The target is Immunity protein 22 from Selenomonas ruminantium.

Target sequence: MSDKCVSVFAGNLRDEDELYDYTEFRFNEDAPDDDEYDGYECVCCKDFGIDLAEVDEDFVEVIWKDGQHDLYKLLEGCSYLESFKNEIVNETDDDKMYNSAVLFYNYNYGGKKGTEKAGFTYLGTYAYEE

Starting minibinder sequence: MILEEMYRQIREALDEGRIVEVRDRRGERTRITAEEFERILREHRGPVQIIAIDPDDGTSVPSYYFRR

Co-folded model of the target and the binder:
Amino acid sequence: MSDKCVSVFAGNLRDEDELYDYTEFRFNEDAPDDDEYDGYECVCCKDFGIDLAEVDEDFVEVIWKDGQHDLYKLLEGCSYLESFKNEIVNETDDDKMYNSAVLFYNYNYGGKKGTEKAGFTYLGTYAYEE
Amino acid sequence: MILEEMYRQIREALDEGRIVEVRDRRGERTRITAEEFERILREHRGPVQIIAIDPDDGTSVPSYYFRR
């Protein structure tokens, strides 16, 4: 996998604010158990076992599209889509519809495609080109 | 670079007159101008979320986090 890759997750949530709450990176200085949490958290990352030390939150794109959309329409507008769209569409063989996505650029999740947590599914990691 | 691409997309949205909002820690969203966006990038401490609104259906595509 090239160092220019994107790990893609897509799913269905109730509303746009739930998506932003699920995917935000927040330093929680008021956490009840600071010893267990170093104060930095992302619920999506916890669910999928994503190590926050390996993710740069500046390289994360989050997409909300009201309604139900196939994967290609869901991902319209994301960075460098033209360079990986055919691969992800070809490797995601279903008629599933989504309203939410989160994309971790320059991060290889390395999990099993189809892993599902909290209504989101890991759809794979794909090389992209600038 | 991915950061340059994200910056370019936000600037393009602002220059085209699209709604661009900042979302604070309480989930409150405030529409910002290009000048305010540049000020946020210059002065911001901690993560901030910037949301570009699609003019055709009002969905946010894409949104970004900036940590500085």

All structures here are computed, and so is every judgment of whether a mutation strengthens, weakens or preserves binding; nothing is measured.

When R25M and Y65F are introduced together into the starting binder, predicted binding is weakened. R25, in a loop, sits near the like charge of target R26, while Y65, on strand 4, hydrogen-bonds to the backbone of target Y20 and E24. The variant cannot be placed reliably on the target. Losing the tyrosine hydroxyl may outweigh any relief of repulsion, but the two mutations are not tested separately here.

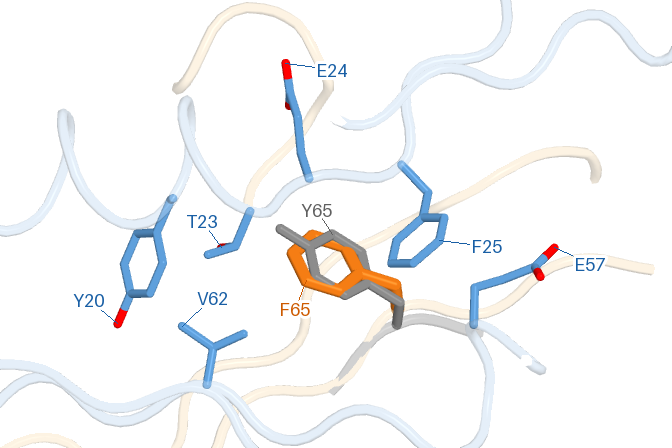
Y65F with target Y20, T23, E24 and V62, showing the old side chain in gray, the new one in orange and target residues in blue. Throughout, dashed lines are the polar contacts of just the one model drawn; only those that persist from model to model count as bonds in the text.

The Q9R variant is predicted to bind more tightly than the starting design. On helix 1, Q9 hydrogen-bonds to target S79. Arginine instead reaches the backbone of target G77 and lies against G77 and S79, suggesting that a longer hydrogen-bond donor suits this loop. Although binder Y65 loses its contact with target T23, Q9R is carried forward.

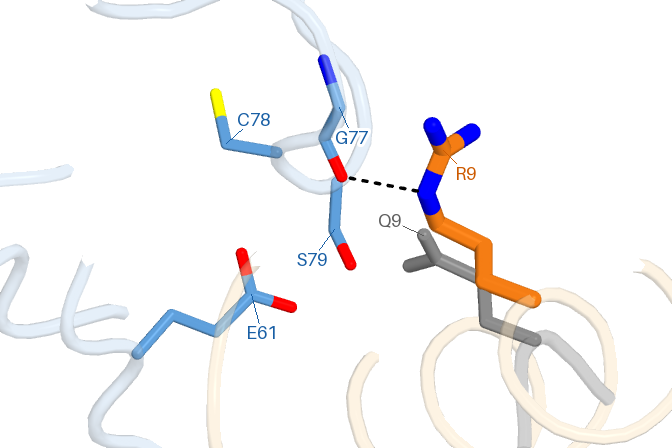
Q9R with target E61, G77, C78 and S79.

For R29K, the prediction is far worse than for the best design so far. R29, on strand 2, rests against target E16 and forms salt bridges with E16 and D17. Lysine keeps the charge, yet no dependable complex emerges. Arginine's broad guanidinium group may span these neighboring acids in a way that a single amine cannot.

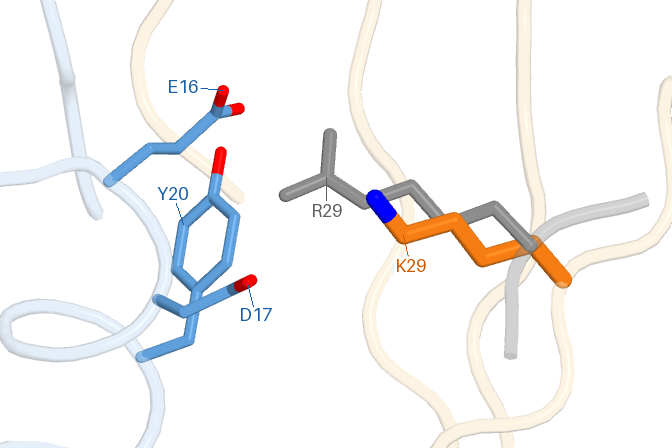
R29K laid onto the earlier design's pose, with target E16, D17 and Y20.

When R23V is introduced into the best design so far, predicted binding is greatly weakened. R23 extends from strand 1 to pair with target D17, D21 and E24 and to lean on Y20. The valine variant has no trustworthy pose, plausibly because a short, neutral side chain can neither reach nor complement this acidic patch.

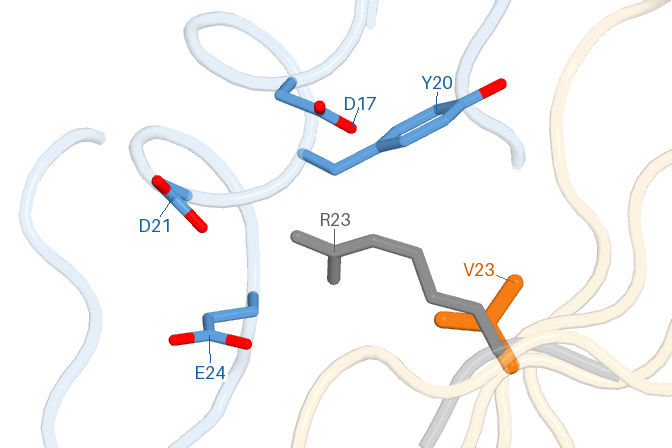
R23V laid onto the earlier design's pose, with target D17, Y20, D21 and E24.

The I2N variant is expected to bind far less tightly than the best design so far. I2, on helix 1, nestles against the aromatic rings of target F59, Y80 and Y105. With asparagine, the binder's placement becomes uncertain. Burying a polar amide costs it hydrogen bonds to water, which these rings probably cannot repay.

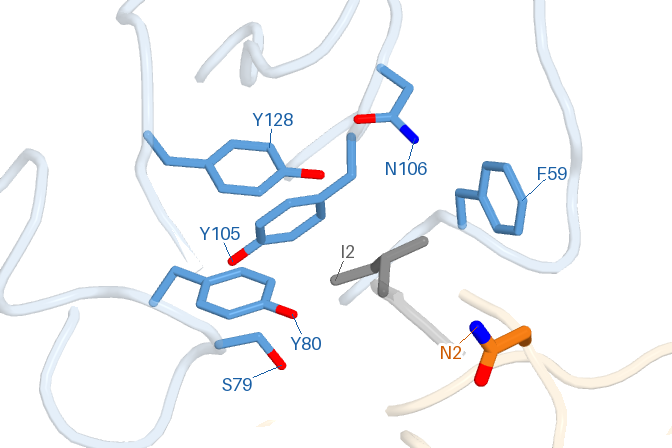
I2N laid onto the earlier design's pose, with target F59, Y80 and Y105.

For R29L with R67T, the computed verdict is far worse. R29L removes the charge that pairs with target E16 and D17, and R67T alters a loop residue whose backbone hydrogen-bonds to target D58. No reliable pose results. The earlier R29K design makes position 29 a suspect, though threonine may contribute too.

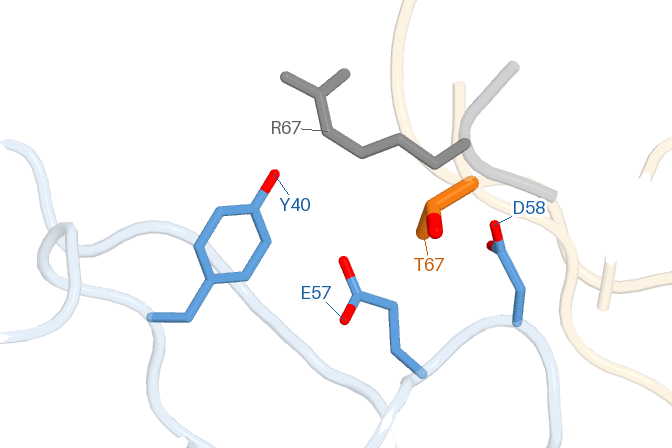
R67T laid onto the earlier design's pose, with target Y40, E57 and D58.

When F66L is made in the best design so far, modelled binding is weakened. Both side chains at this loop position only graze target D58. Elsewhere, binder R67 gains contact with target Y40, and binder E5 loses contact with target S79. These small shifts do not clearly explain the decline.

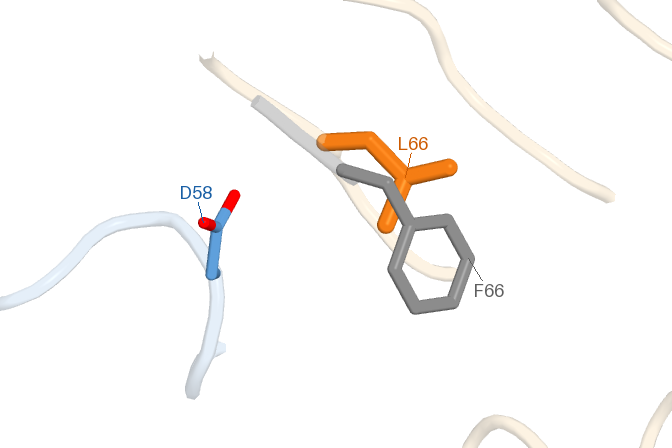
F66L with target D58.

The M6W variant is predicted to bind much less tightly than the best design so far. M6, on helix 1, fits against target F59 and E61, whereas tryptophan merely brushes E61 and S79. Binder M1, L3 and R9 also lose contacts with target Y80, D58 and G77, respectively. The rigid ring seems to unseat the helix, so a larger residue ends up touching less.

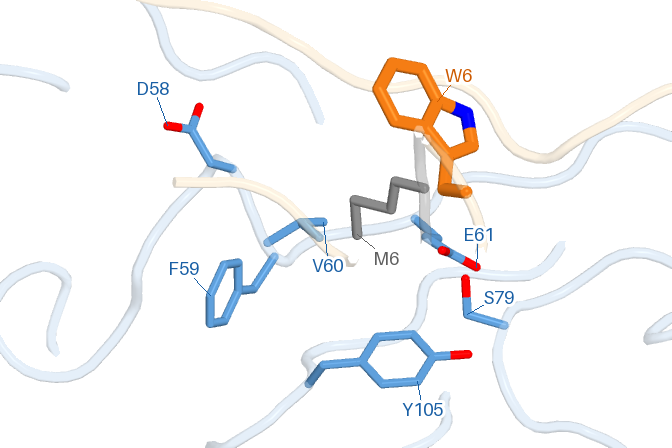
M6W with target F59, E61, S79 and Y105.

For E5R, the prediction is far worse. Arginine preserves this helix 1 position's packing against target S79 and Y80 and adds a hydrogen bond to S79. Binder R9 gains a salt bridge to target E61, and binder P47 meets target F25 and Y40. However, R9 no longer lies against target G77 and S79, and binder M1 loses its backbone hydrogen bond to target Y80. The original seating of the helix may matter more than the added contacts.

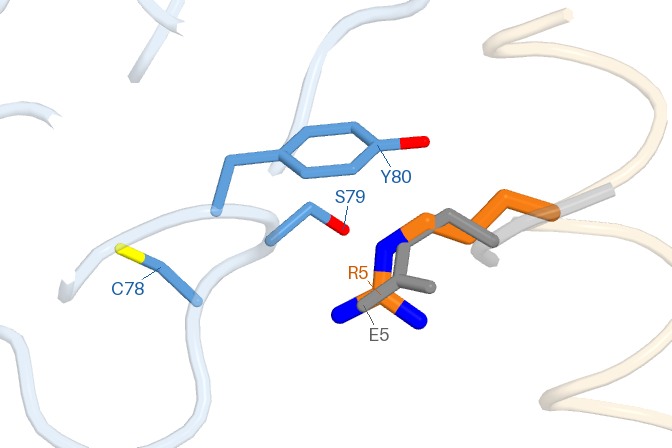
E5R with target C78, S79 and Y80.

When I2A and R25K are introduced together, predicted binding falls steeply, and the complex cannot be modelled with confidence. Alanine removes most of the side chain that meets target F59, Y80 and Y105, while lysine conserves the charge of a residue that hardly reaches target R26. Given I2N, lost hydrophobic packing is the likelier cause, although this pair does not isolate it.

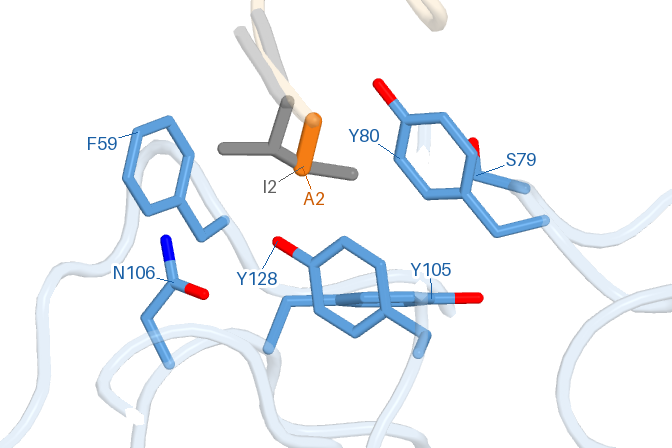
I2A with target F59, Y80 and Y105.

The R67Q variant is expected to bind less tightly than the best design so far. Glutamine keeps the backbone hydrogen bond to target D58 and adds contact with E57, while binder P47 gains contact with target Y40. The contacts do not account for the loss; giving up positive charge near an acidic loop is one possible cost.

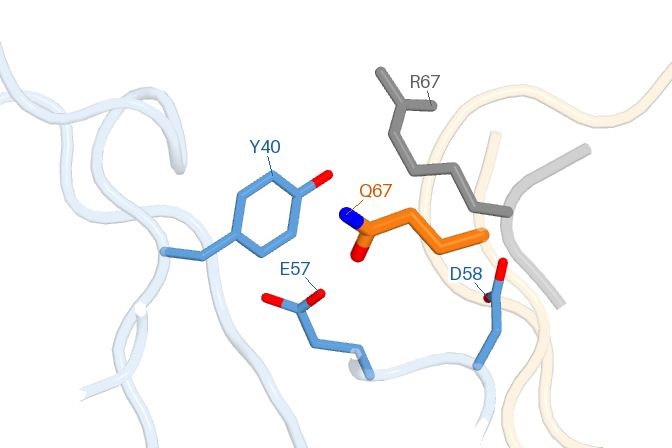
R67Q with target Y40, E57 and D58.

For R67H, the computed verdict is essentially no difference. Histidine retains the backbone bond to target D58, rests against Y40 and E57, and hydrogen-bonds to Y40. Binder S63 also picks up target Y20. These gains may offset the loss of arginine's charge, but without a net advantage R67 stays.

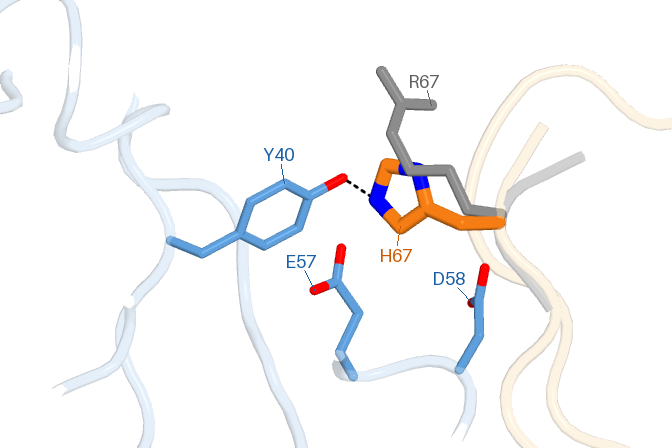
R67H with target Y40, E57 and D58.

When M6A is introduced into the best design so far, predicted binding is sharply weakened. Alanine is probably too short to replace methionine against target F59 and E61, and no convincing pose is found. Together with M6W, this suggests a site that needs filling by a flexible side chain of moderate size.

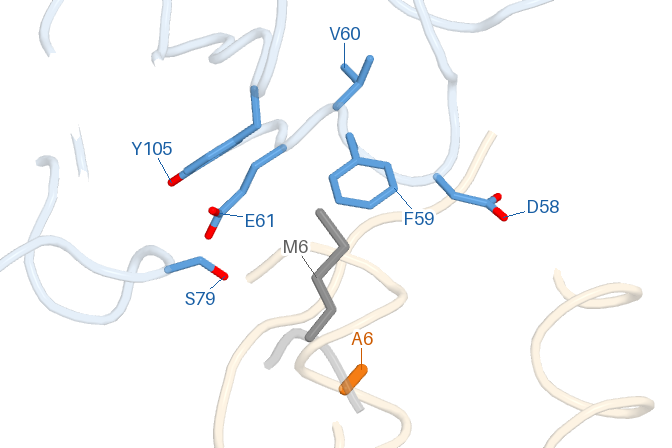
M6A with target F59, E61 and Y105.

The P62L variant is predicted to bind more tightly than the best design so far. P62, on strand 4, touches target E61, I63, G77 and C78. Leucine keeps only E61, and binder T59 loses contact with target K65, so packing does not explain the gain. Proline restricts the backbone and lacks an amide hydrogen, and replacing it may help this strand pair with the target's. P62L is carried forward alongside Q9R.

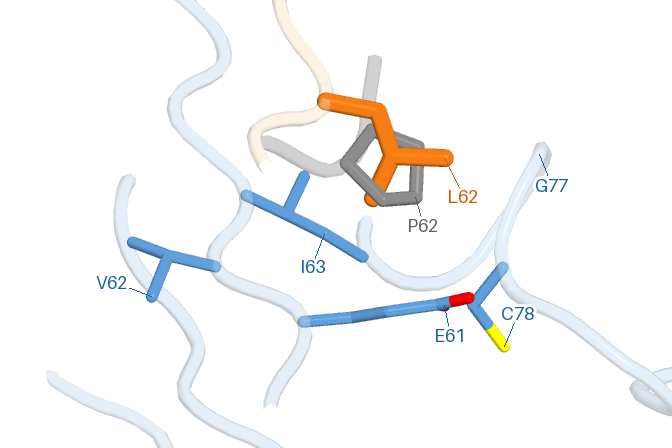
P62L with target E61, V62, I63, G77 and C78.

For R29K, now in the design carrying L62, the prediction is worse. Arginine's salt bridge to target E16 gives way to a lysine bridge to D17 and contact with Y20, while binder M1 loses its backbone hydrogen bond to target E130. In both backgrounds, charge alone appears insufficient, perhaps because arginine is better able to reach E16.

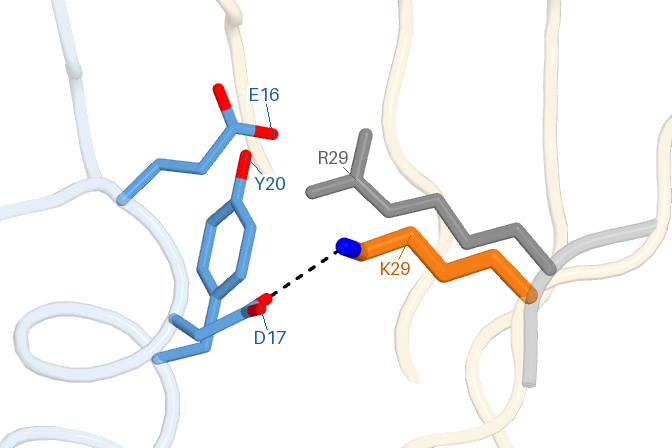
R29K with target E16, D17 and Y20.

When R29V and Y65T are introduced together, modelled binding is greatly weakened. Valine cannot form the salt bridge to target E16, and threonine removes the ring that lies against target E24. The variant has no credible pose. This fits the other losses at position 29, but the blame cannot be divided.

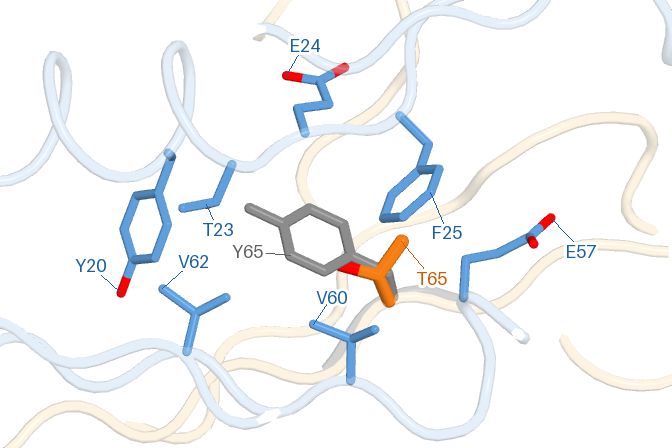
Y65T with target Y20, T23, E24 and V62.

The Y65F variant, with no accompanying mutation, is predicted to bind more tightly than the best design so far. By now Y65 only rests against target E24, without its original hydrogen bonds, and phenylalanine just skims target D58. The gains appear elsewhere: binder T59 recovers target K65, and binder R67 forms salt bridges with target D56 and D58. Removing the hydroxyl may let the strand and following loop resettle. Y65F is kept, which shows that a mutation from a losing pair can succeed alone in a changed background.

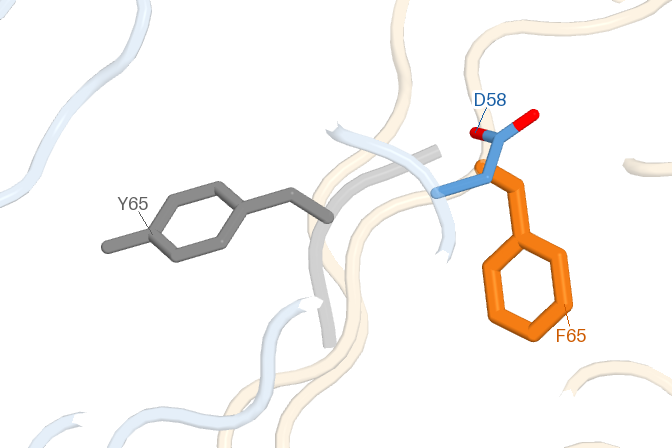
Y65F with target D58, the old binder laid onto the new pose.

For Y64R with F66R, the computed verdict is better. On strand 4, Y64 touches target V60, whereas R64 hydrogen-bonds to the backbone of target Y20 and T23 and lies against E24 and E57. In the loop, R66 keeps the contact with target Y40 and the backbone bond to D58, but gives up packing against E57 and D58. Binder M6, L62 and R67 gain packing with target Y105, V62 and D58, respectively, while binder L3 leaves target D58 and F59. Added positive charge plausibly suits this acidic surface, though neither mutation can take the credit alone. Both are kept.

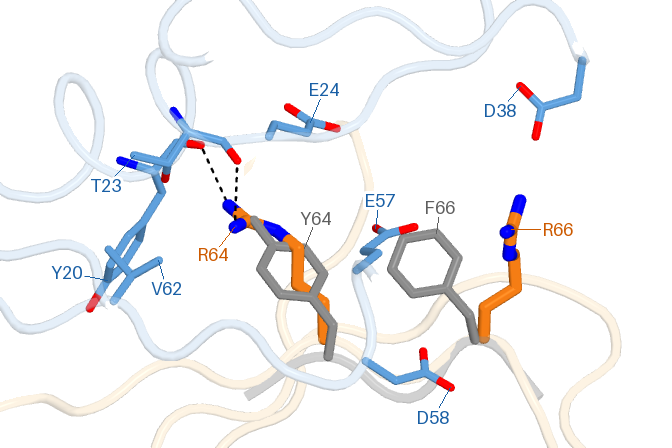
Y64R and F66R with target Y20, T23, E24, E57 and D58.

The best design overall combines Q9R, P62L, Y64R, Y65F and F66R. It is predicted to bind far better than the starting design, and its interface is modelled with confidence.

Final sequence: MILEEMYRRIREALDEGRIVEVRDRRGERTRITAEEFERILREHRGPVQIIAIDPDDGTSVLSRFRRR

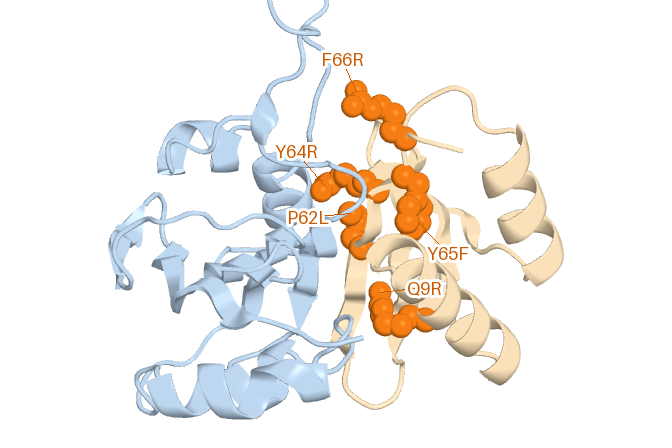
The whole final complex, with the target in pale blue, the binder in pale orange and side chains that differ from the start as orange spheres.

Against this target, the predictions favor a binder whose first helix offers well-fitted hydrophobic side chains: I2 against target F59, Y80 and Y105, and flexible M6 against target F59, E61 and Y105. On the same helix, they favor keeping E5 beside target S79 and Y80 and placing a long donor, R9, where it reaches target E61 and the G77 backbone. Strand 4 does better with leucine than proline at position 62, and in the final model binder S60 and L62 pair backbone to backbone with target W64 and V62. With L62 in place, phenylalanine is preferred to tyrosine at position 65.

The predictions also favor arginine facing the target's acids: R23 at target D17 and D21, R29 at target E16 and D17, and R67 at target D56 and D58, with binder R64 and R66 supported as a pair. They argue against a polar or very small residue at binder position 2, a much larger or smaller one at 6, valine at 23, and even lysine at 29. Leucine at 66 and glutamine at 67 are also disfavored. Positive charge has to be placed with care, since arginine at position 5 is predicted to weaken binding greatly despite the target's acidity.